Interviewer: One arginine stands out on this target: a positive charge on a helix, with greasy and small polar neighbours. The target is cytochrome c from Sulfurimonas, a small heme protein of the kind that carries electrons, and the binder is a nanobody. Here are the starting sequences.
Target: MKKIILISVLLTISSSAYAKKIHYFSGQKEYLQQCRVCHGGSSVFVVNYTMKQWEDFMVNNGKDIGLRHINSNQYKAIQAEKKLKPYFETERYQKRLPYMNVFLKRFAKDSTNSPLKK
Starting binder: EVQLVESGGGLVQPGGSLRLSCAASGVTSDYYTMGWFRQAPGKGREFVATHNKEGYLGRTNYADSVKGRFTISRDNAGNSVYLQMNSLRAEDTAVYYCLFVYYSSPNDPREYIYWGQGTQVTVSS

The predicted pose of the binder on its target:
Amino acid sequence: MKKIILISVLLTISSSAYAKKIHYFSGQKEYLQQCRVCHGGSSVFVVNYTMKQWEDFMVNNGKDIGLRHINSNQYKAIQAEKKLKPYFETERYQKRLPYMNVFLKRFAKDSTNSPLKK
Amino acid sequence: EVQLVESGGGLVQPGGSLRLSCAASGVTSDYYTMGWFRQAPGKGREFVATHNKEGYLGRTNYADSVKGRFTISRDNAGNSVYLQMNSLRAEDTAVYYCLFVYYSSPNDPREYIYWGQGTQVTVSS
Repeated sequence: MKKIILISVLLTISSSAYAKKIHYFSGQKEYLQQCRVCHGGSSVFVVNYTMKQWEDFMVNNGKDIGLRHINSNQYKAIQAEKKLKPYFETERYQKRLPYMNVFLKRFAKDSTNSPLKK
Repeated sequence: EVQLVESGGGLVQPGGSLRLSCAASGVTSDYYTMGWFRQAPGKGREFVATHNKEGYLGRTNYADSVKGRFTISRDNAGNSVYLQMNSLRAEDTAVYYCLFVYYSSPNDPREYIYWGQGTQVTVSS
């Protein structure tokens, strides 16, 4: 029991640290490709919310936030103008959300890595 | 290099109004956001308002504490932003910093951050 728990903790810590680094970069790329066109730079938008607020926005695997975008007049207008391909309706959104969550929390207002603290 | 010149701060009574201005020079990118952050004594910098350039889709965003009282706008011809502050309260007392963030292309994740020197806003009886 203790040996199995210790191995799990070591693997979780090492895997979690590695996954956060990979997810951070991948999440940053996802933000610039899918969000920055509307929200602007992450250094001015993402920093407006705490890590807790980002977690709360993304409950239910981001379905609530996704529906808010789909139902918004601005998102509909962008789709009608064909400036951006559909995103929140896609499997990509669901698959990439974990990576984006790591990035959003890293840039959050209260993160030690926040651009506001540089 | 980008340079920011802020103006418009001052002393005002509660309920009064001020208009802050920030002029950016040396801007060579169409991909930027300008805005305002503030710092009260003994506190960290906090978000007030931002405006994305219309070269992308224009968008404004406000902190909950200033919604309905503050309005950010941009001039049509230049790289200046304005913050109209109405119904001012004592808790709005802070140094207000202009912020400019840009990136070189839509595919570049690197962002370059420039801060103004700050302008004092004091709301006191």
Which arginine is it, and how does the binder meet it?

Designer: It is the target's R36. The binder's E111, in CDR3, forms a salt bridge with it and hydrogen-bonds to the target's S42 and S43, while the binder's Y103 lies against R36 too. Around them, the binder's T50, L99 and V101 touch the target's V44, and its L57 reaches the target's I78. Numbering is sequential along each chain, not an antibody scheme. Structures and outcomes alike are computed, judged from a modelled interface and not measured in any assay.

Interviewer: Start in CDR2. I need a binder at least as good as the best design so far, which is the starting one. Does R59Q clear that bar?

Designer: Yes, it is predicted to match it, though the starting design stays in place. R59 only grazes the target's C38 and Q74, and Q59 settles against C38. Glutamine removes the charge but stays polar, which probably offers little to a greasy patch.

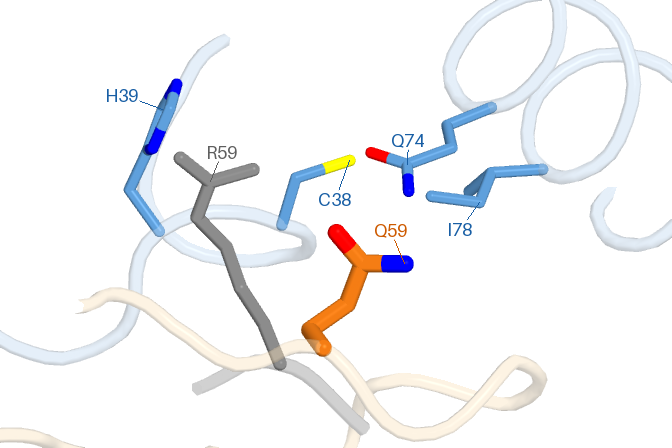
Close-up of R59Q, with the old side chain gray, the new one orange and the target's C38, H39, Q74 and I78 blue. In every panel, a dashed line is a polar contact in that particular model; the discussion ignores those that don't recur across predictions.

Interviewer: The next round has two replacements, L57I in CDR2 and V101P in CDR3. Do they strengthen how the binder holds onto the target?

Designer: No, predicted binding gets much weaker. L57 sits against the target's I78, and V101 against its S43 and V44. With both changed, the model no longer places the binder reliably, so there are no new contacts to read. Proline's rigid backbone may disturb the loop, but the pair can't be separated.

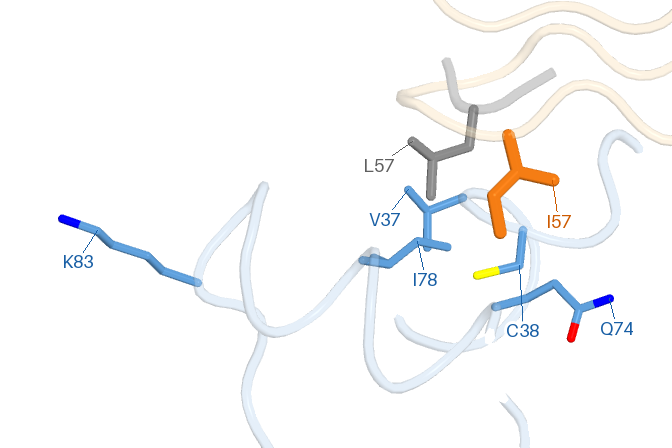
Close-up of L57I, near the target's V37, C38, Q74, I78 and K83.

Interviewer: Now Y103G and E111N together, both in CDR3. What's their effect on binding to the target?

Designer: Negative, and by a large margin in the prediction. Y103 covers the target's R36; E111 pairs with that charge and bonds to S42 and S43. Glycine has no side chain and asparagine no charge, so a weaker grip on R36 is a fair inference. Again the pose is unreliable, and the blame can't be divided.

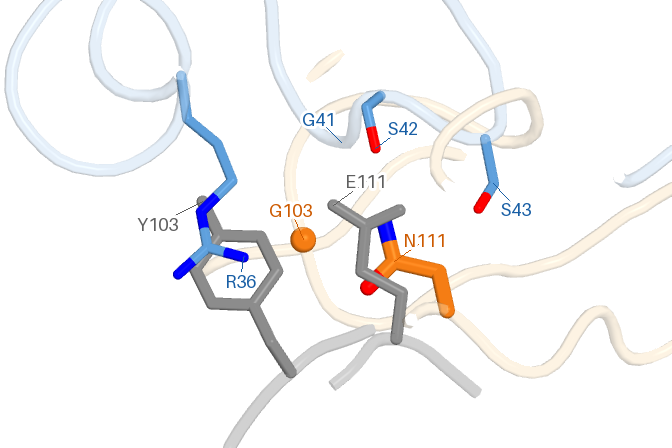
Close-up of Y103G and E111N laid onto the earlier design's pose, with the target's R36, G41, S42 and S43.

Interviewer: Back to position 59, this time with R59I. Should I prioritize it when choosing which binders to make?

Designer: Yes, prioritize it; predicted binding rises, and R59I is carried forward. I59 rests against the target's C38 and I78, where the arginine had only a light touch. A greasy side chain likely suits these neighbours better than a charged or polar one, which also fits the flat result for R59Q.

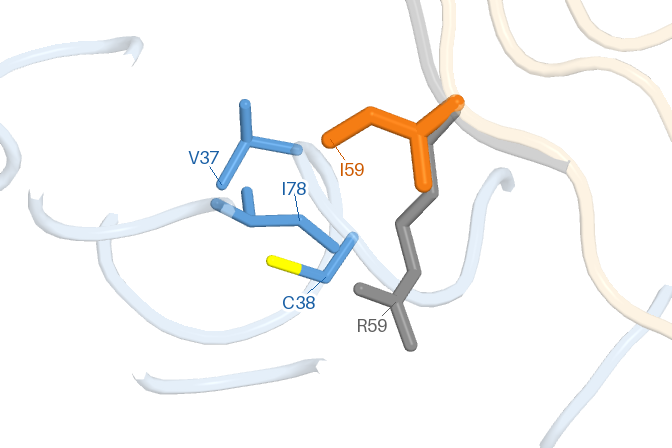
Close-up of R59I, with the earlier binder laid onto the new pose beside the target's V37, C38 and I78.

Interviewer: With I59 in place, take Y103P. Is that variant predicted to bind the target more strongly?

Designer: No, it appears comparable, so the best design so far is unchanged. Y103 lies against the target's R36 and G41 and hydrogen-bonds to G41's backbone. P103 keeps only the R36 contact. Nearby, P106 gains the target's L32 while P109 loses it, so the loop seems to trade contacts about evenly.

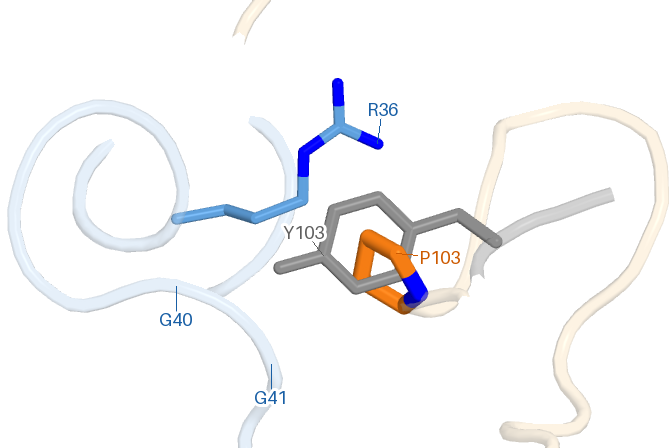
Close-up of Y103P, near the target's R36, G40 and G41.

Interviewer: Suppose someone swapped in L99I and Y112K, both in CDR3. Would that be an upgrade for binding?

Designer: Yes, a predicted upgrade, and both replacements are carried forward. The contacts hardly explain it. Residue 99 meets the target's V44 before and after, and residue 112 has no steady target contact either way. Elsewhere, V101 gains the target's S43 and P109 gains F25. Neither replacement can claim the credit alone.

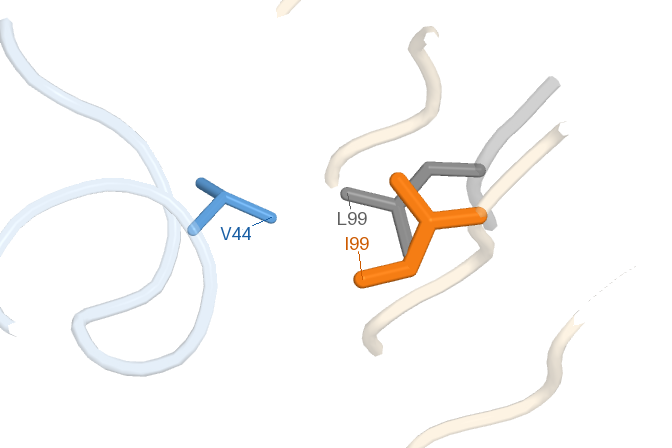
Close-up of L99I, against the target's V44.

Interviewer: Next come Y56R in CDR2 and E111Y in CDR3. Does this pair at least equal the best design so far?

Designer: No, it is predicted to fall far short. Y56 gives up a hydrogen bond to the target's E81, and R56 finds no steady partner. E111 gives up its bonds to S42 and S43, while Y111 turns to the target's F107. Losing that cluster of polar contacts is a likely cause, though the pair leaves it unproven.

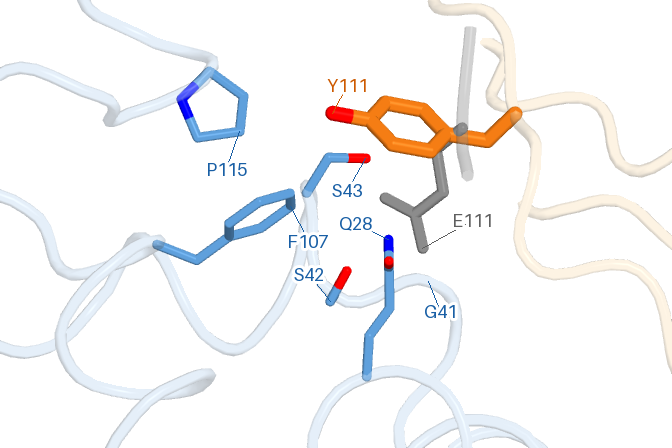
Close-up of E111Y, near the target's Q28, G41, S42, S43, F107 and P115.

Interviewer: Two more in CDR3, V101S and I113V. Do they strengthen the hold on the target?

Designer: No, the model expects binding to get much weaker. V101 rests on the target's S43, and the smaller, polar S101 makes only faint contact there and at V44. V113 keeps S43 but loses P115. In CDR2, T50 loses V44 and N52 loses its bonds to the backbone of R36 and V37. The round doesn't say which replacement matters more.

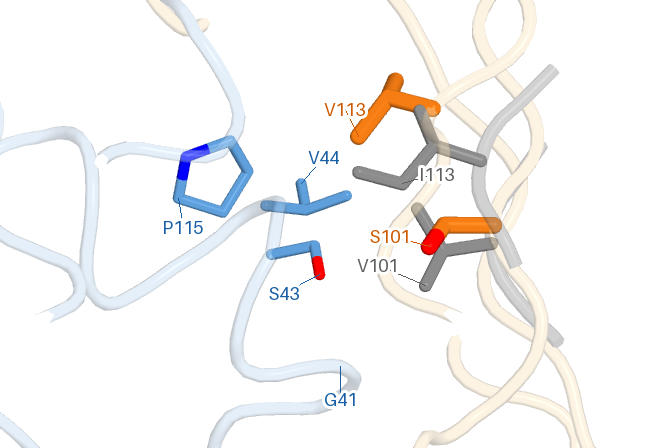
Close-up of V101S and I113V, near the target's G41, S43, V44 and P115.

Interviewer: T50W puts a large aromatic side chain in CDR2. What's its effect on binding?

Designer: Negative, as predicted. T50 touches the target's V44; W50 keeps that and adds H39 and G40, while the binder's N61 loses a bond to C38's backbone. More contact doesn't mean a better design here. Tryptophan's bulk may be too much for the spot, but the contacts don't settle it.

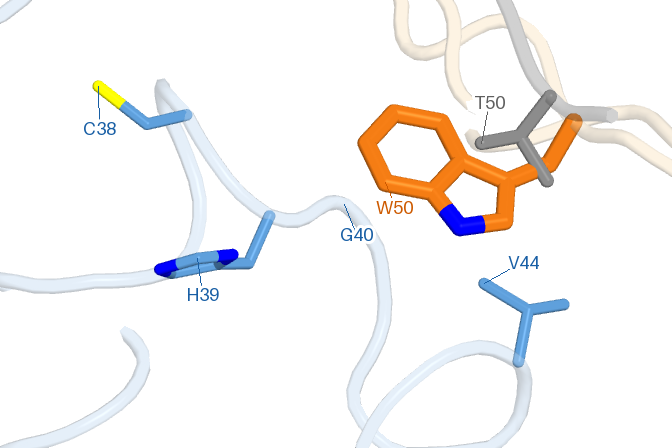
Close-up of T50W, near the target's C38, H39, G40 and V44.

Interviewer: Y103F removes just a hydroxyl. Should I prioritize it?

Designer: No particular reason; predicted binding is about unchanged. F103 still covers the target's R36 and G41 but loses the hydrogen bond to G41's backbone. That bond seems dispensable while the ring remains.

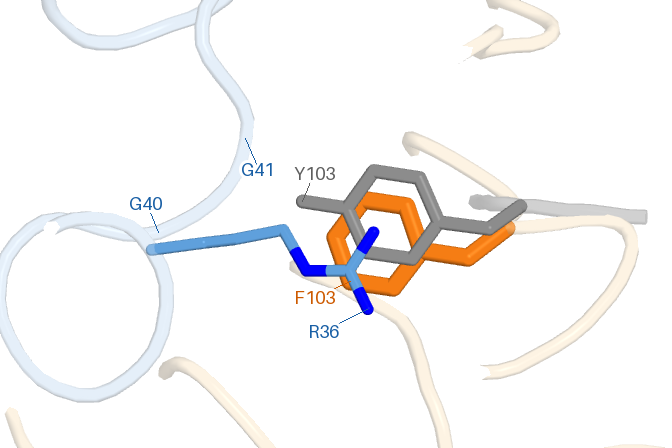
Close-up of Y103F, near the target's R36, G40 and G41.

Interviewer: And L57F, in CDR2: is it predicted to bind more strongly?

Designer: No, it appears to bind more weakly. In the best design so far, L57 only brushes the target's V37. F57 reaches I78, but E54 loses its contact with V37 and P109 loses F25. The larger ring may cost its neighbours more than it earns.

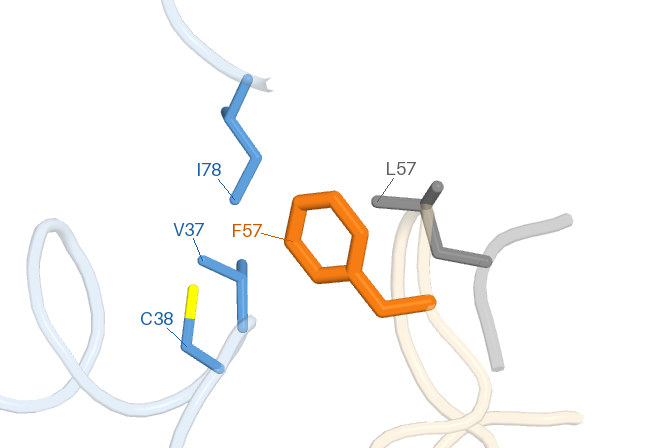
Close-up of L57F, near the target's V37, C38 and I78.

Interviewer: Suppose someone swapped in Y103N. Would that be an upgrade?

Designer: No, a predicted downgrade. N103 keeps the contact with the target's R36 and the bond to G41's backbone, but no longer rests against G41. Since phenylalanine holds level without that bond and asparagine slips with it, nonpolar surface probably matters more here than the bond.

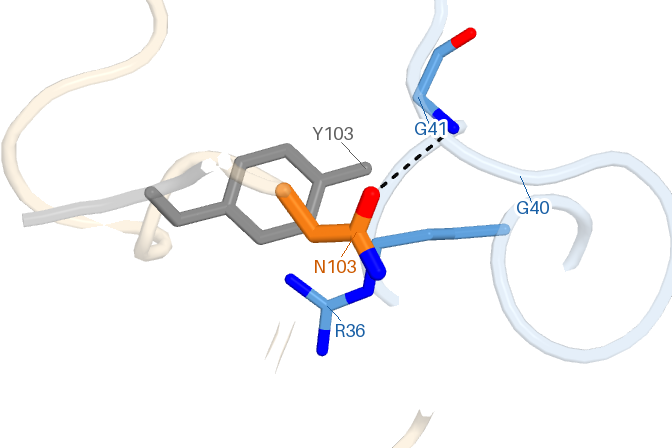
Close-up of Y103N, near the target's R36, G40 and G41.

Interviewer: Does P109V, in CDR3, do at least as well as the best design so far?

Designer: Yes, it is predicted to match it, without replacing it. V109 still lies against the target's Q28, K29 and L32, though it loses F25 and a backbone hydrogen bond to Q28. Another modest nonpolar side chain seems to serve nearly as well.

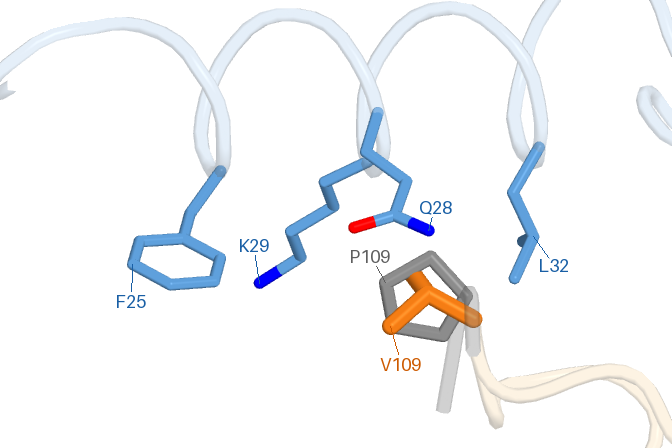
Close-up of P109V, near the target's F25, Q28, K29 and L32.

Interviewer: Y103G now comes on its own. Does it strengthen the hold on the target?

Designer: No, predicted binding gets weaker. G103 makes only slight contact with the target's R36 and loses G41 altogether. With no side chain, it can't cover the arginine, which is the likeliest reason.

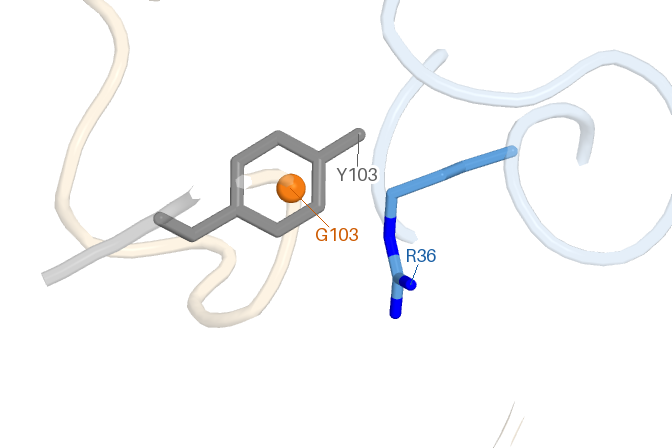
Close-up of Y103G, with the old binder laid onto the new pose at the target's R36.

Interviewer: Two tryptophans next, I99W and Y103W. What's the effect?

Designer: Negative, on the prediction. W99 touches the target's S43, V44 and V47, where I99 touches V44 alone, and W103 still covers R36 and G41. Meanwhile F37 loses V44 and V47, and T50 loses V44. Crowding is a reasonable guess, but neither tryptophan is isolated.

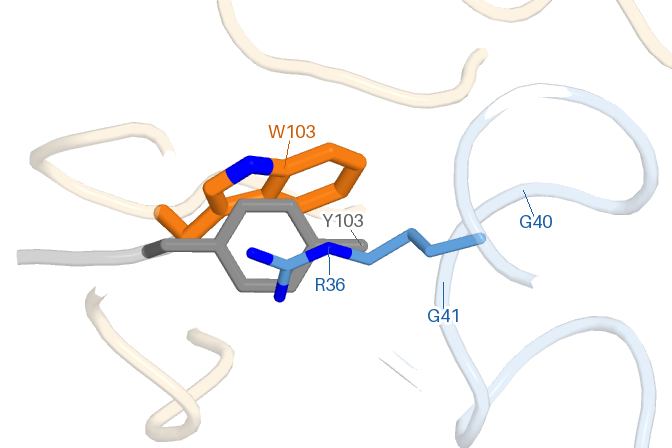
Close-up of Y103W, near the target's R36, G40 and G41.

Interviewer: E54L in CDR2 is paired with V101M in CDR3. Should I prioritize them?

Designer: No, deprioritize them; predicted binding falls. E54 forms a salt bridge with the target's R36, which leucine cannot make. M101 leaves S43 for G40, G41 and V44. The lost charge pairing is a plausible cause, though V101M may share it.

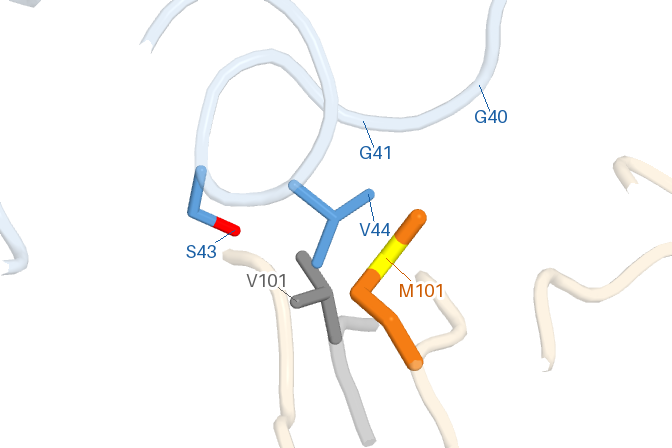
Close-up of V101M, near the target's G40, G41, S43 and V44.

Interviewer: T50M joins I113V in the next round. Is this variant predicted to bind more strongly?

Designer: Yes, it appears to bind more strongly, and both replacements are carried forward. M50 touches the target's H39, G40 and V44, the same three as W50, so those contacts alone don't explain the gain. Methionine is slimmer and flexible, which may help. V113 has only a light touch on S43 and loses P115. The credit stays shared.

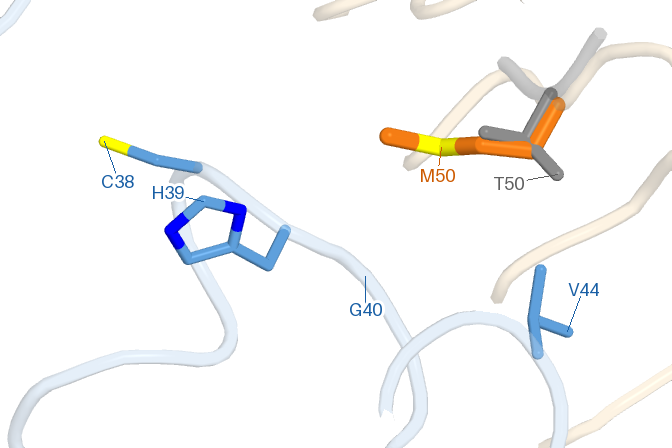
Close-up of T50M, near the target's C38, H39, G40 and V44.

Interviewer: Suppose someone swapped in R110A and E111Y, both in CDR3. An upgrade?

Designer: No, a large predicted downgrade. R110 only skims the target's F25 and Q28, and A110 has no steady contact. Y111 keeps a bond to S43 and meets F107, but E111's contacts with G41 and S42 and its bonds to the backbone of S42 and S43 are gone. Losing those is the likelier cause, though not an isolated one.

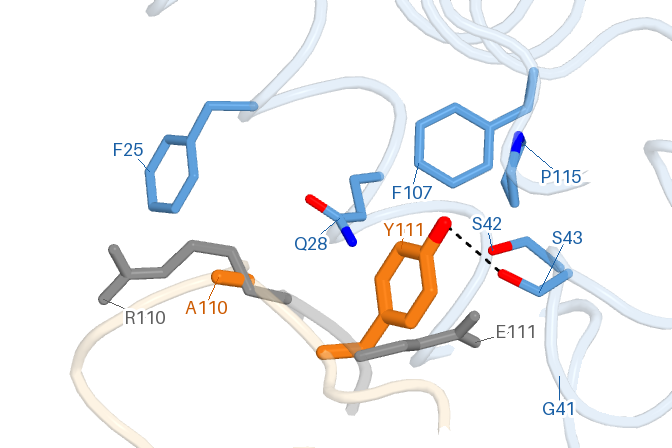
Close-up of R110A and E111Y, near the target's F25, Q28, G41, S42, S43, F107 and P115.

Interviewer: So which design ends up best?

Designer: The one carrying R59I, L99I, Y112K, T50M and I113V. It is predicted to be far better than the start, with a confidently modelled interface, though whether it really binds is unknown.
Final binder: EVQLVESGGGLVQPGGSLRLSCAASGVTSDYYTMGWFRQAPGKGREFVAMHNKEGYLGITNYADSVKGRFTISRDNAGNSVYLQMNSLRAEDTAVYYCIFVYYSSPNDPREKVYWGQGTQVTVSS

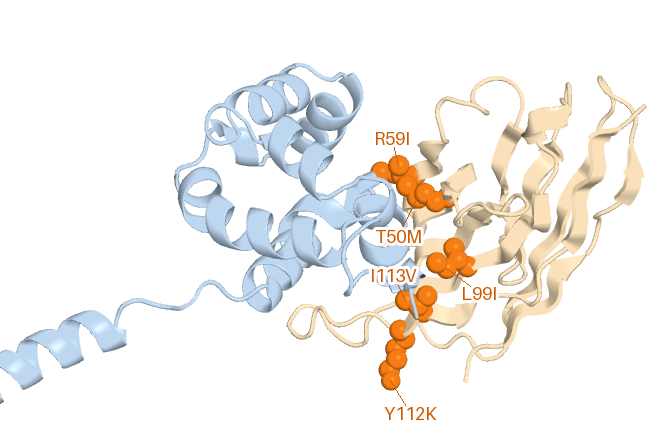
The whole final complex, target pale blue and binder pale orange, with the side chains that differ from the start as orange spheres.

Interviewer: What does this target want from a binder, then?

Designer: The predictions favor acidic side chains around the target's R36, S42 and S43. Keep E111, since every round that replaces it fares far worse, though always with a partner change. Keep E54 as well, with less certainty, because its only test is also paired.

At 103, cover R36 with tyrosine or phenylalanine. Proline holds level too, while glycine and asparagine lose ground. Tryptophan is tried only alongside another change.

Against the target's C38 and V44, greasy side chains of moderate size look best: isoleucine at 59, and isoleucine at 99 and methionine at 50 with their credit shared. Avoid tryptophan at 50. Leave L57 and V101 alone, since no replacement there helps, though all three at 101 come in pairs. Position 109 tolerates proline or valine.

Above all, don't simply count on more contact: W50 and F57 both reach further over the target and are still predicted to be worse.